How do you bind a surface where charged and greasy groups sit side by side? At this site on a 2'-5' RNA ligase family protein from a Bacillota bacterium, arginines and lysines lie among aromatic rings, prolines and threonines. Covering them displaces water, and a binder has to repay that cost with contacts of its own.

The target sequence: MQRIKGSRWGMTKGQLYILRRRYPAVADFFLGITLPDEFAAEVENWRKRFAAPKTAPHITLIPPFSWSGTDQDLEEVISKSLEGISPFEIRAEGIGRFGRRVIYIDVELSQELLRVYQRVAAGLESRGVALEDRPYKPHITLATRLSPGEFSVYMEELGDYAPSETFPCQQVALFKMRVDGRKRQWQVIRQIAF

The starting binder, a nanobody: QVQLQESGGGLVQAGGSLRLSCAASGSIYSGYLMTWYRQAPGKQREWVATMDYMGETDYASSVEGRFTLSRDNAKNTVYLQMNSLKPEDTAVYYCNLAQGDGDYWGQGTQVTVSS

Backbone model:
């Protein structure tokens, strides 16, 4: 920090820290779909074994992006994007992988889920958010950043596990990155219904 | 089909900096894992850093604090900012993308750090 010791800017590190905590800054968000409690608990039991993602069980809809407006403005953009969407069912079935590095529960990309993704992506892009332009492949991560040995162990422990869940989707969850001391974690700050 | 192209390698003095890019093209899913590896002559390929589609990063202890991953979501590109370079960092750097059943590799970019 520049010369803080009483010269023209006058602020100590403590005062600057307090000021930053009171004024909003650009923050990171993502959009997801949360799971029903019993299914989430099932997923979490597998995830807790090893190599779990840091984020709670979910289906990612829009991966992390930065937003400099208010949280309320972001919520309104998403809510507007979802106007006219009716509740639909999500089907999570089977085990998939990214190479030998990630293991997940597969999620069917229905026309309804695709529409939600496309609508929200377009809404965010209309407000200047830069998003990846790629095919949407929904999934629920069980294990990530696996070594080849870890991958083999995890697959062996899964054995014949064959998840098959169908549940209603009638809202999207807005996650905000929270920093509390040294800890960084995603926290659901809104559920946006449709 | 995924195609990866590394760039940004070159010759640099010890203590210097380089920024590597890994540009991805083709059918890249919304869920993936991007990894940088490096290989010096006569040595095994070693893991350097990993970034997932959620932006979570992890680094080898030999580079932590000196190398930083970032990405440009609009360009399907991951960057490796390499600072405080050492002769031991001399290697061909490869990027790797894991998605679906596939494991894809670029052709590599040479980084040479002279003392």
């Amino acid at each position: 920090m520049q010369r803080i010791k009483g010269s023209r800017w006058g602020m100590t590190k403590g005062q600057l820290y307090i000021l930053r905590r009171r004024y909003p800054a650009v923050a990171d968000f993502f959009l997801g779909i949360t799971l029903p409690d019993e299914f989430a608990a099932e997923v979490e039991n597998w995830r807790k074994r090893f190599a779990a993602p840091k984020t709670a069980p979910h289906i990612t809809l829009i991966p992390p992006f930065s937003w400099s407006g208010t949280d309320q403005d972001l919520e309104e953009v998403i809510s507007k994007s979802l106007e006219g969407i009716s509740p639909f069912e999500i089907r999570a079935e089977g085990i998939g992988r990214f190479g030998r590095r990630v293991i997940y529960i597969d999620v069917e990309l229905s026309q309804e889920l695709l529409r939600v993704y496309q609508r929200v992506a377009a809404g965010l892009e209309s407000r200047g958010v830069a998003l990846e332009d790629r095919p949407y492949k929904p999934h629920i991560t069980l294990a990530t950043r696996l070594s080849p040995g870890e991958f083999s162990v995890y697959m062996e422990e899964l054995g014949d596990y064959a998840p098959s869940e169908t549940f209603p989707c009638q809202q999207v969850a807005l996650f905000k990155m929270r920093v509390d001391g040294r800890k960084r974690q995603w926290q659901v700050i809104r559920q946006i219904a449709f | 089909q995924v195609q990866l192209q590394e760039s940004g390698g070159g010759l640099v003095q010890a203590g210097g900096s380089l920024r590597l890019s890994c540009a991805a093209s083709g059918s890249i899913y919304s869920g993936y894992l991007m990894t940088w590896y490096r290989q010096a002559p006569g040595k095994q390929r070693e893991w350097v850093a990993t970034m997932d589609y959620m932006g979570e990063t992890d680094y080898a202890s030999s580079v932590e604090g000196r190398f930083t991953l970032s990405r440009d979501n609009a360009k399907n590109t991951v960057y490796l900012q390499m600072n405080s370079l050492k002769p031991e960092d001399t290697a061909v750097y490869y990027c790797n993308l894991a998605q679906g059943d596939g494991d894809y590799w670029g052709q590599g970019t040479q980084v040479t750090v002279s003392s």

The structures and outcomes here are all computer predictions, and nothing was measured. Residues are numbered sequentially along each chain, without an antibody numbering scheme. Each mutant was built on the working design, the best one so far, and compared with it.

The first mutant was S30G, in the binder's CDR1 loop. The serine lay against target Y136 and hydrogen bonded to the backbone at P135 and K137. After the swap, predicted affinity was about the same, and the serine stayed. Glycine kept only the backbone bond to target P135, so the other contacts were probably worth little.

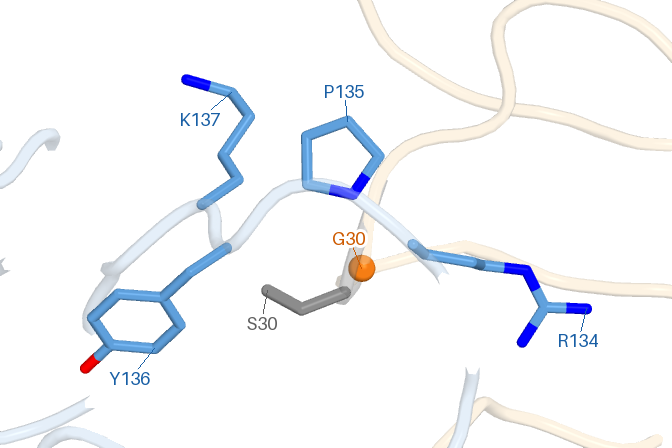
S30G beside target R134, P135, Y136 and K137, with the old side chain in gray, the new one in orange and target residues in blue. Dashes in these pictures mark polar contacts in a single prediction; only those that persist from model to model count as bonds in the text.

G55L changed a CDR2 glycine that had no consistent contact with the target. When we introduced it, we saw tighter predicted binding. The leucine settled against target D28, P64 and W186, probably burying nonpolar surface that glycine could not cover. Nearby, binder D52 and Y53 gained hydrogen bonds to target T144 and T141, while CDR1 lost some contacts. L55 joined the working design.

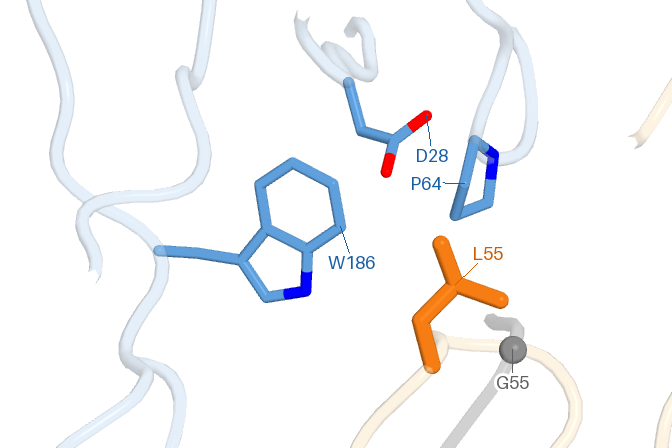
G55L with target D28, P64 and W186.

Next door, M54R replaced a methionine that rested on target F30, T60 and P64, its backbone hydrogen bonded to W186. With this swap made, binding was expected to be far poorer, and M54 was kept. The mutant could not be placed on the target with confidence, leaving no contacts to interpret. Plausibly, a largely nonpolar pocket could not accommodate arginine's charge.

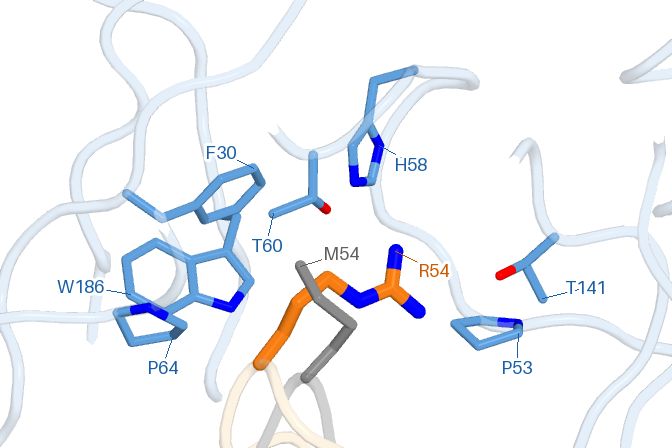
M54R among target F30, T60, P64 and W186.

D52N turned a CDR2 acid into its neutral amide. The aspartate hydrogen bonded to target T144 and lay against R145 in a salt bridge. The mutant showed a large loss in predicted affinity and was dropped. Asparagine only grazed target T144, and binder Y53 and E56 also lost contacts. Since the two side chains are nearly the same shape, the missing charge was the likely cause.

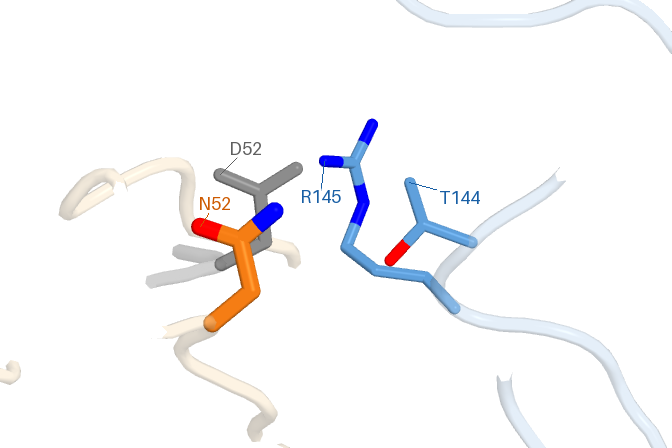
D52N with target T144 and R145.

T57D changed a CDR2 threonine whose only contact was a backbone hydrogen bond to target K54. In this mutant, predicted recognition of the target improved over the working design. Aspartate kept that bond and added salt bridges to target K54 and R184, and the backbone of binder L55 now bonded to R184 too. Both the charge pairing and the way the loop sat may have contributed. D57 was carried forward.

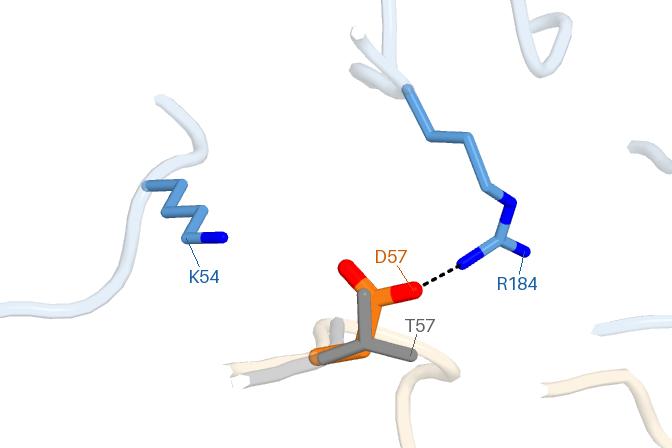
T57D with target K54 and R184.

L33D put an acid in CDR1, where leucine leaned on target R101 and R145. In our computational screen, it was predicted to weaken binding, so leucine stayed. The aspartate did form a salt bridge with target R101, but the contact with R145 went, as did some made by binder Y53 and D58. Arginine has a hydrocarbon stem and a flat face, and covering these apparently mattered more here than pairing with its charge.

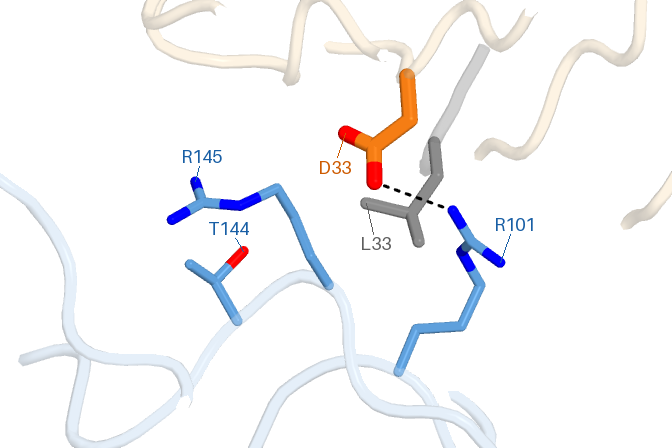
L33D with target R101, T144 and R145.

One mutant combined S30I, Y53S and L55E. In the working design, S30 touched target F98, Y53 lay against H139 and hydrogen bonded to it and to T141, and L55 covered D28, P64 and W186. After these swaps, predicted affinity was far lower, and none was kept. I30 met target P63, S53 hardly reached P64, and E55 brought its negative charge close to D28. Losing the ring and adding repulsion were both plausible causes, which this mutant could not separate.

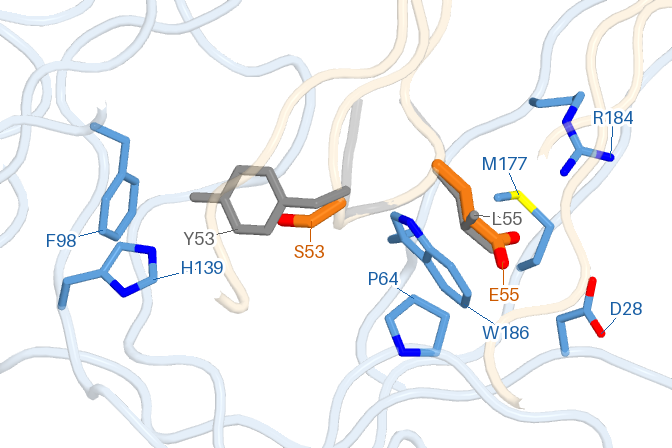
L55E and Y53S with target D28, P64, H139 and W186.

Y53L altered the same CDR2 tyrosine alone, the partner of target H139 and T141. When we introduced it, we saw much looser predicted binding, and Y53 stayed. The binder shifted on the target, and leucine only brushed P63, P64 and E132 there. Hydrophobic bulk seemed a poor substitute for a long, flat ring tipped with a hydrogen-bonding hydroxyl.

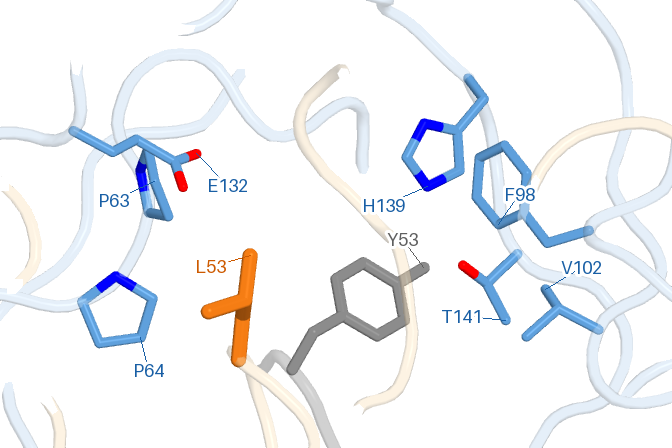
Y53L with target P63, P64, E132, H139 and T141.

Y29H, S30V and Y53V came together. Y29 had only skimmed target R134, S30 touched F98, and Y53 held H139 and T141. With these swaps made, binding was expected to be far poorer, and the mutant was set aside. The binder again moved, with H29 against target P135, V53 against P63 and V30 making only glancing contacts. The result was consistent with a need for Y53, although the CDR1 swaps may have contributed.

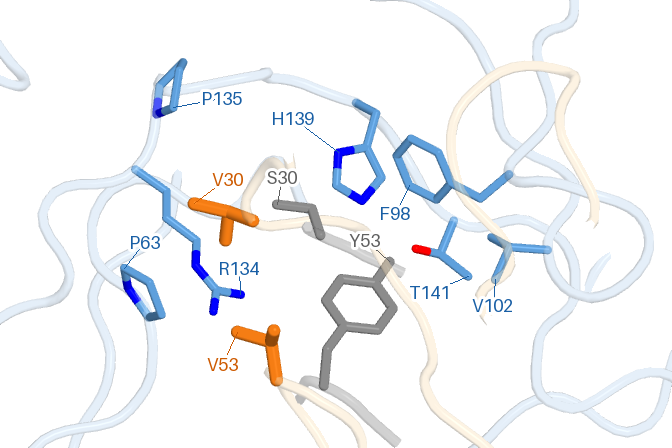
Y53V and S30V with target P63, R134, P135, H139 and T141.

Another mutant carried I28L and L33I in CDR1 and G102E in CDR3. I28 rested on target R134, L33 lay against R101 and R145, and G102 had no lasting contact. It showed a gain in predicted affinity, and all three swaps entered the working design. I33 kept both target arginines, L28 just grazed E132, and E102 found no steady partner. Binder Y29 took over from Y32 against target R134. These contacts did not explain the gain, and no single swap could be credited.

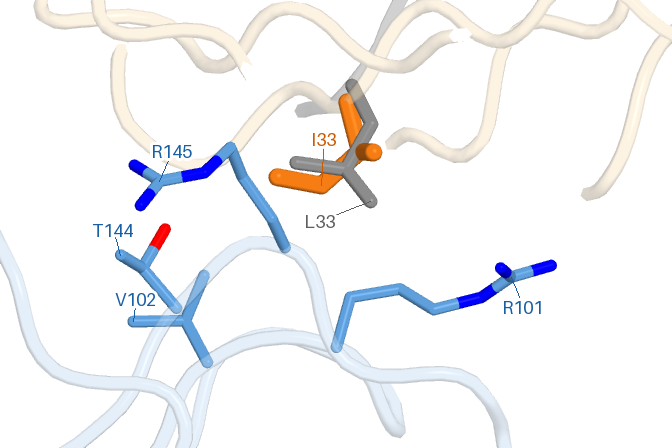
L33I with target R101, V102, T144 and R145.

L55F enlarged the leucine that covered target D28, P64 and W186 and bonded through its backbone to R184. Predicted recognition was about equal to that of the working design, so L55 remained. Phenylalanine kept target D28 and P64 but not W186 or R184, while binder N73, in the framework, picked up target A130. The position seemed to accept either large hydrophobe, with no reward for extra size.

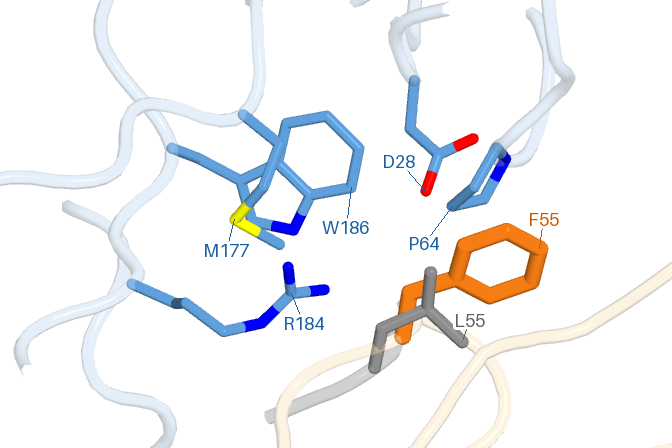
L55F with target D28, P64, R184 and W186.

D58Y replaced a CDR2 aspartate that formed salt bridges with target K54 and R145. Our screen predicted that it would weaken binding, and it was not kept. Tyrosine lay against both residues but could not pair with their charges. Binder I33 also lost its arginine contacts, and D52 its bond to target T144. The ring probably gave up useful attraction and disturbed its neighbors.

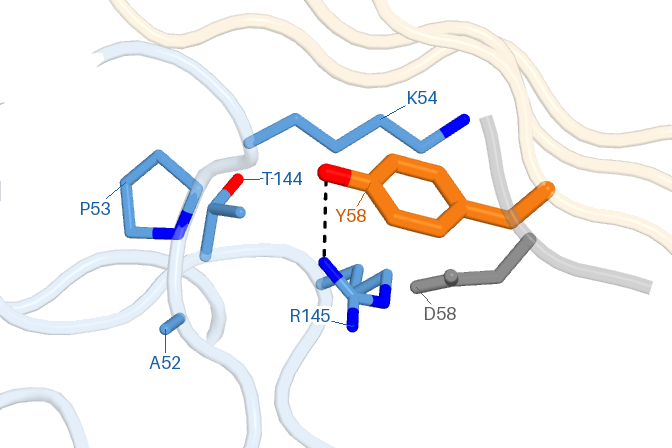
D58Y with target K54, T144 and R145.

D52S shortened and neutralized the aspartate that engaged target T144 and R145. After the swap, predicted affinity was far lower, so D52 stayed. The binder took up a different position, with S52 bonding through its backbone to target R134, and binder R71 close to that same positive charge. Neither asparagine nor serine had stood in for the acid, which suggested that it helped hold CDR2 in place.

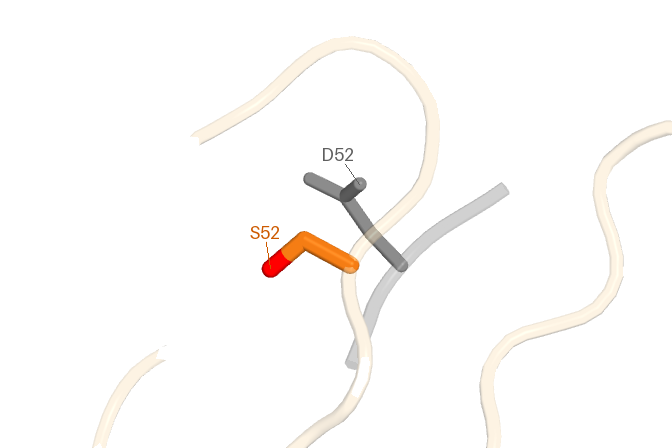
D52S, with the earlier binder overlaid on the mutant's pose and no target residue near enough to draw.

S30H, M54T and D103Y spanned all three loops. S30 by now hydrogen bonded to target E132, M54 sat among F30, T60 and P64, and D103 formed a salt bridge with R101. When we introduced them, we saw much looser predicted binding, and none was retained. H30 lay against target F98, R134 and K137, Y103 traded the salt bridge for a hydrogen bond and packing, and T54 kept only the backbone bond to W186. Vacating the methionine's pocket was a likely cost, though it was not tested alone.

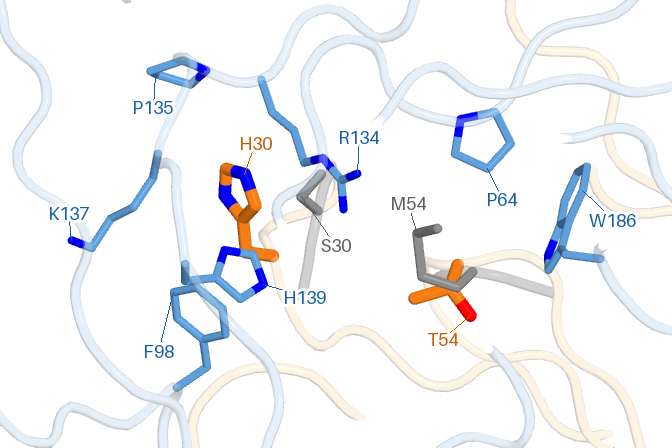
S30H and M54T with target P64, F98, R134, K137 and W186.

D57G removed the side chain that formed salt bridges with target K54 and R184. With this swap made, binding was expected to be comparable, and D57 remained. Glycine kept the backbone bond to target K54. Binder L55 lost its bond to target R184, while binder G65 gained one to R182. The salt bridges were apparently dispensable, perhaps because the new bond or glycine's flexibility made up for them.

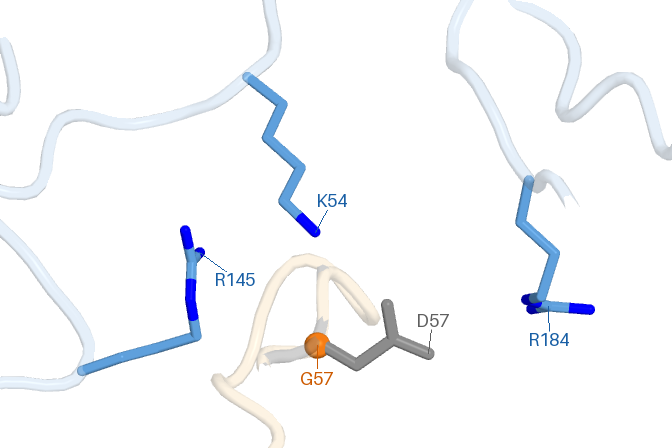
D57G with target K54, R145 and R184.

D57A put a methyl group in place of that same acid, the partner of target K54 and R184. The mutant showed a loss in predicted affinity and was dropped. Alanine also kept the backbone bond, but binder L55 lost target R184 and binder I33 lost R145. One reading is that aspartate offered charge and glycine offered backbone freedom, whereas alanine and the original threonine offered neither.

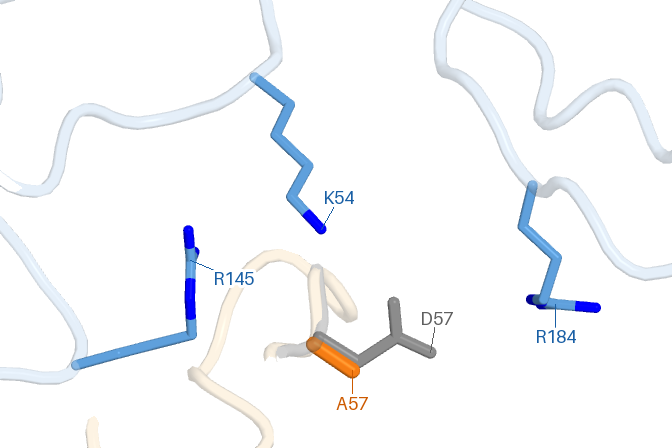
D57A with target K54, R145 and R184.

I33A trimmed the isoleucine lying against target R101 and R145. Predicted recognition was poorer than in the working design, so I33 stayed. Alanine made no stable contact, and binder D52 and Y53 lost their bonds to target T144 and T141, despite a new salt bridge from binder D101 to target R100. As with L33D, the likely lesson was that this position needed nonpolar bulk.

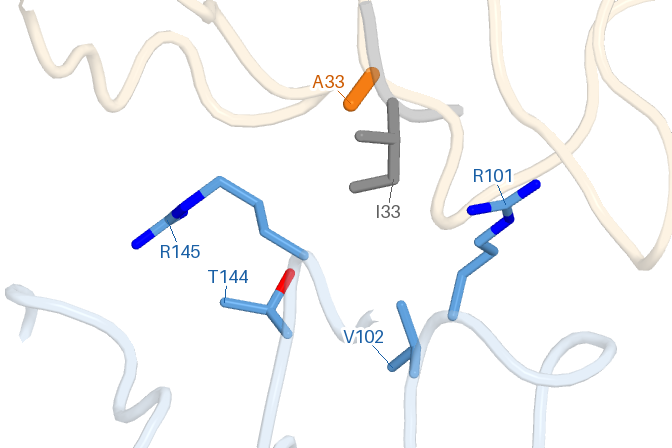
I33A with target R101, V102, T144 and R145.

A98T changed a CDR3 alanine that nestled against target R101. Our screen predicted that it would leave binding about unchanged, and alanine was kept. Threonine made only faint contact with target R101, and binder D103 lost its salt bridge to that arginine. Neither contact seemed to carry much weight.

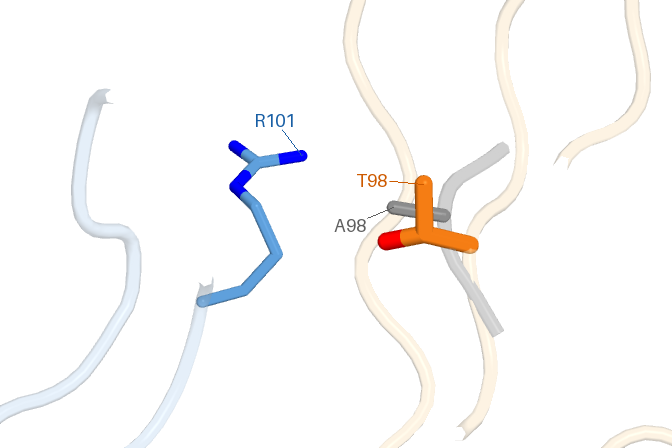
A98T with target R101.

The best design overall carried I28L, L33I, G55L, T57D and G102E. It was predicted to bind far better than the starting nanobody, with a confidently modelled interface.

Its sequence: QVQLQESGGGLVQAGGSLRLSCAASGSLYSGYIMTWYRQAPGKQREWVATMDYMLEDDYASSVEGRFTLSRDNAKNTVYLQMNSLKPEDTAVYYCNLAQGDEDYWGQGTQVTVSS

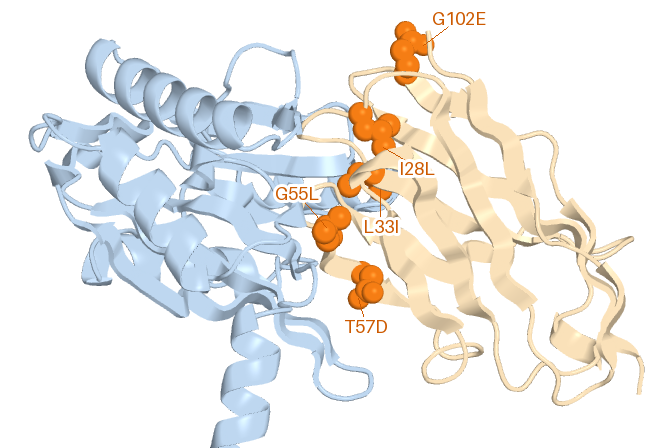
The final complex, with the target in pale blue, the binder in pale orange and the side chains that differ from the start as orange spheres.

What does this target want from a binder? The predictions favor an interface carried by CDR2, with a hydrophobic core and acids beside it. The clearest preferences are for aspartate at 52, facing target T144 and R145, and tyrosine at 53, reaching H139 and T141. They also favor methionine at 54, among target F30, T60 and P64, and a large hydrophobe at 55, where leucine and phenylalanine did about equally well. Aspartate suits 58, beside target K54 and R145, while 57 takes aspartate or glycine better than alanine or threonine. In CDR1, position 33 favors leucine or isoleucine against target R101 and R145. Positions 30 and 98 tolerated the small swaps tried singly.

The predictions argue against neutralizing D52, replacing Y53 with a smaller side chain, putting arginine at 54 or shrinking position 33. More tentatively, they discourage an acid at 55, next to target D28. Even on so basic a surface, a new salt bridge is not automatically a predicted gain: the same target arginine, R145, was best served by acids at 52 and 58 and by a hydrophobe at 33.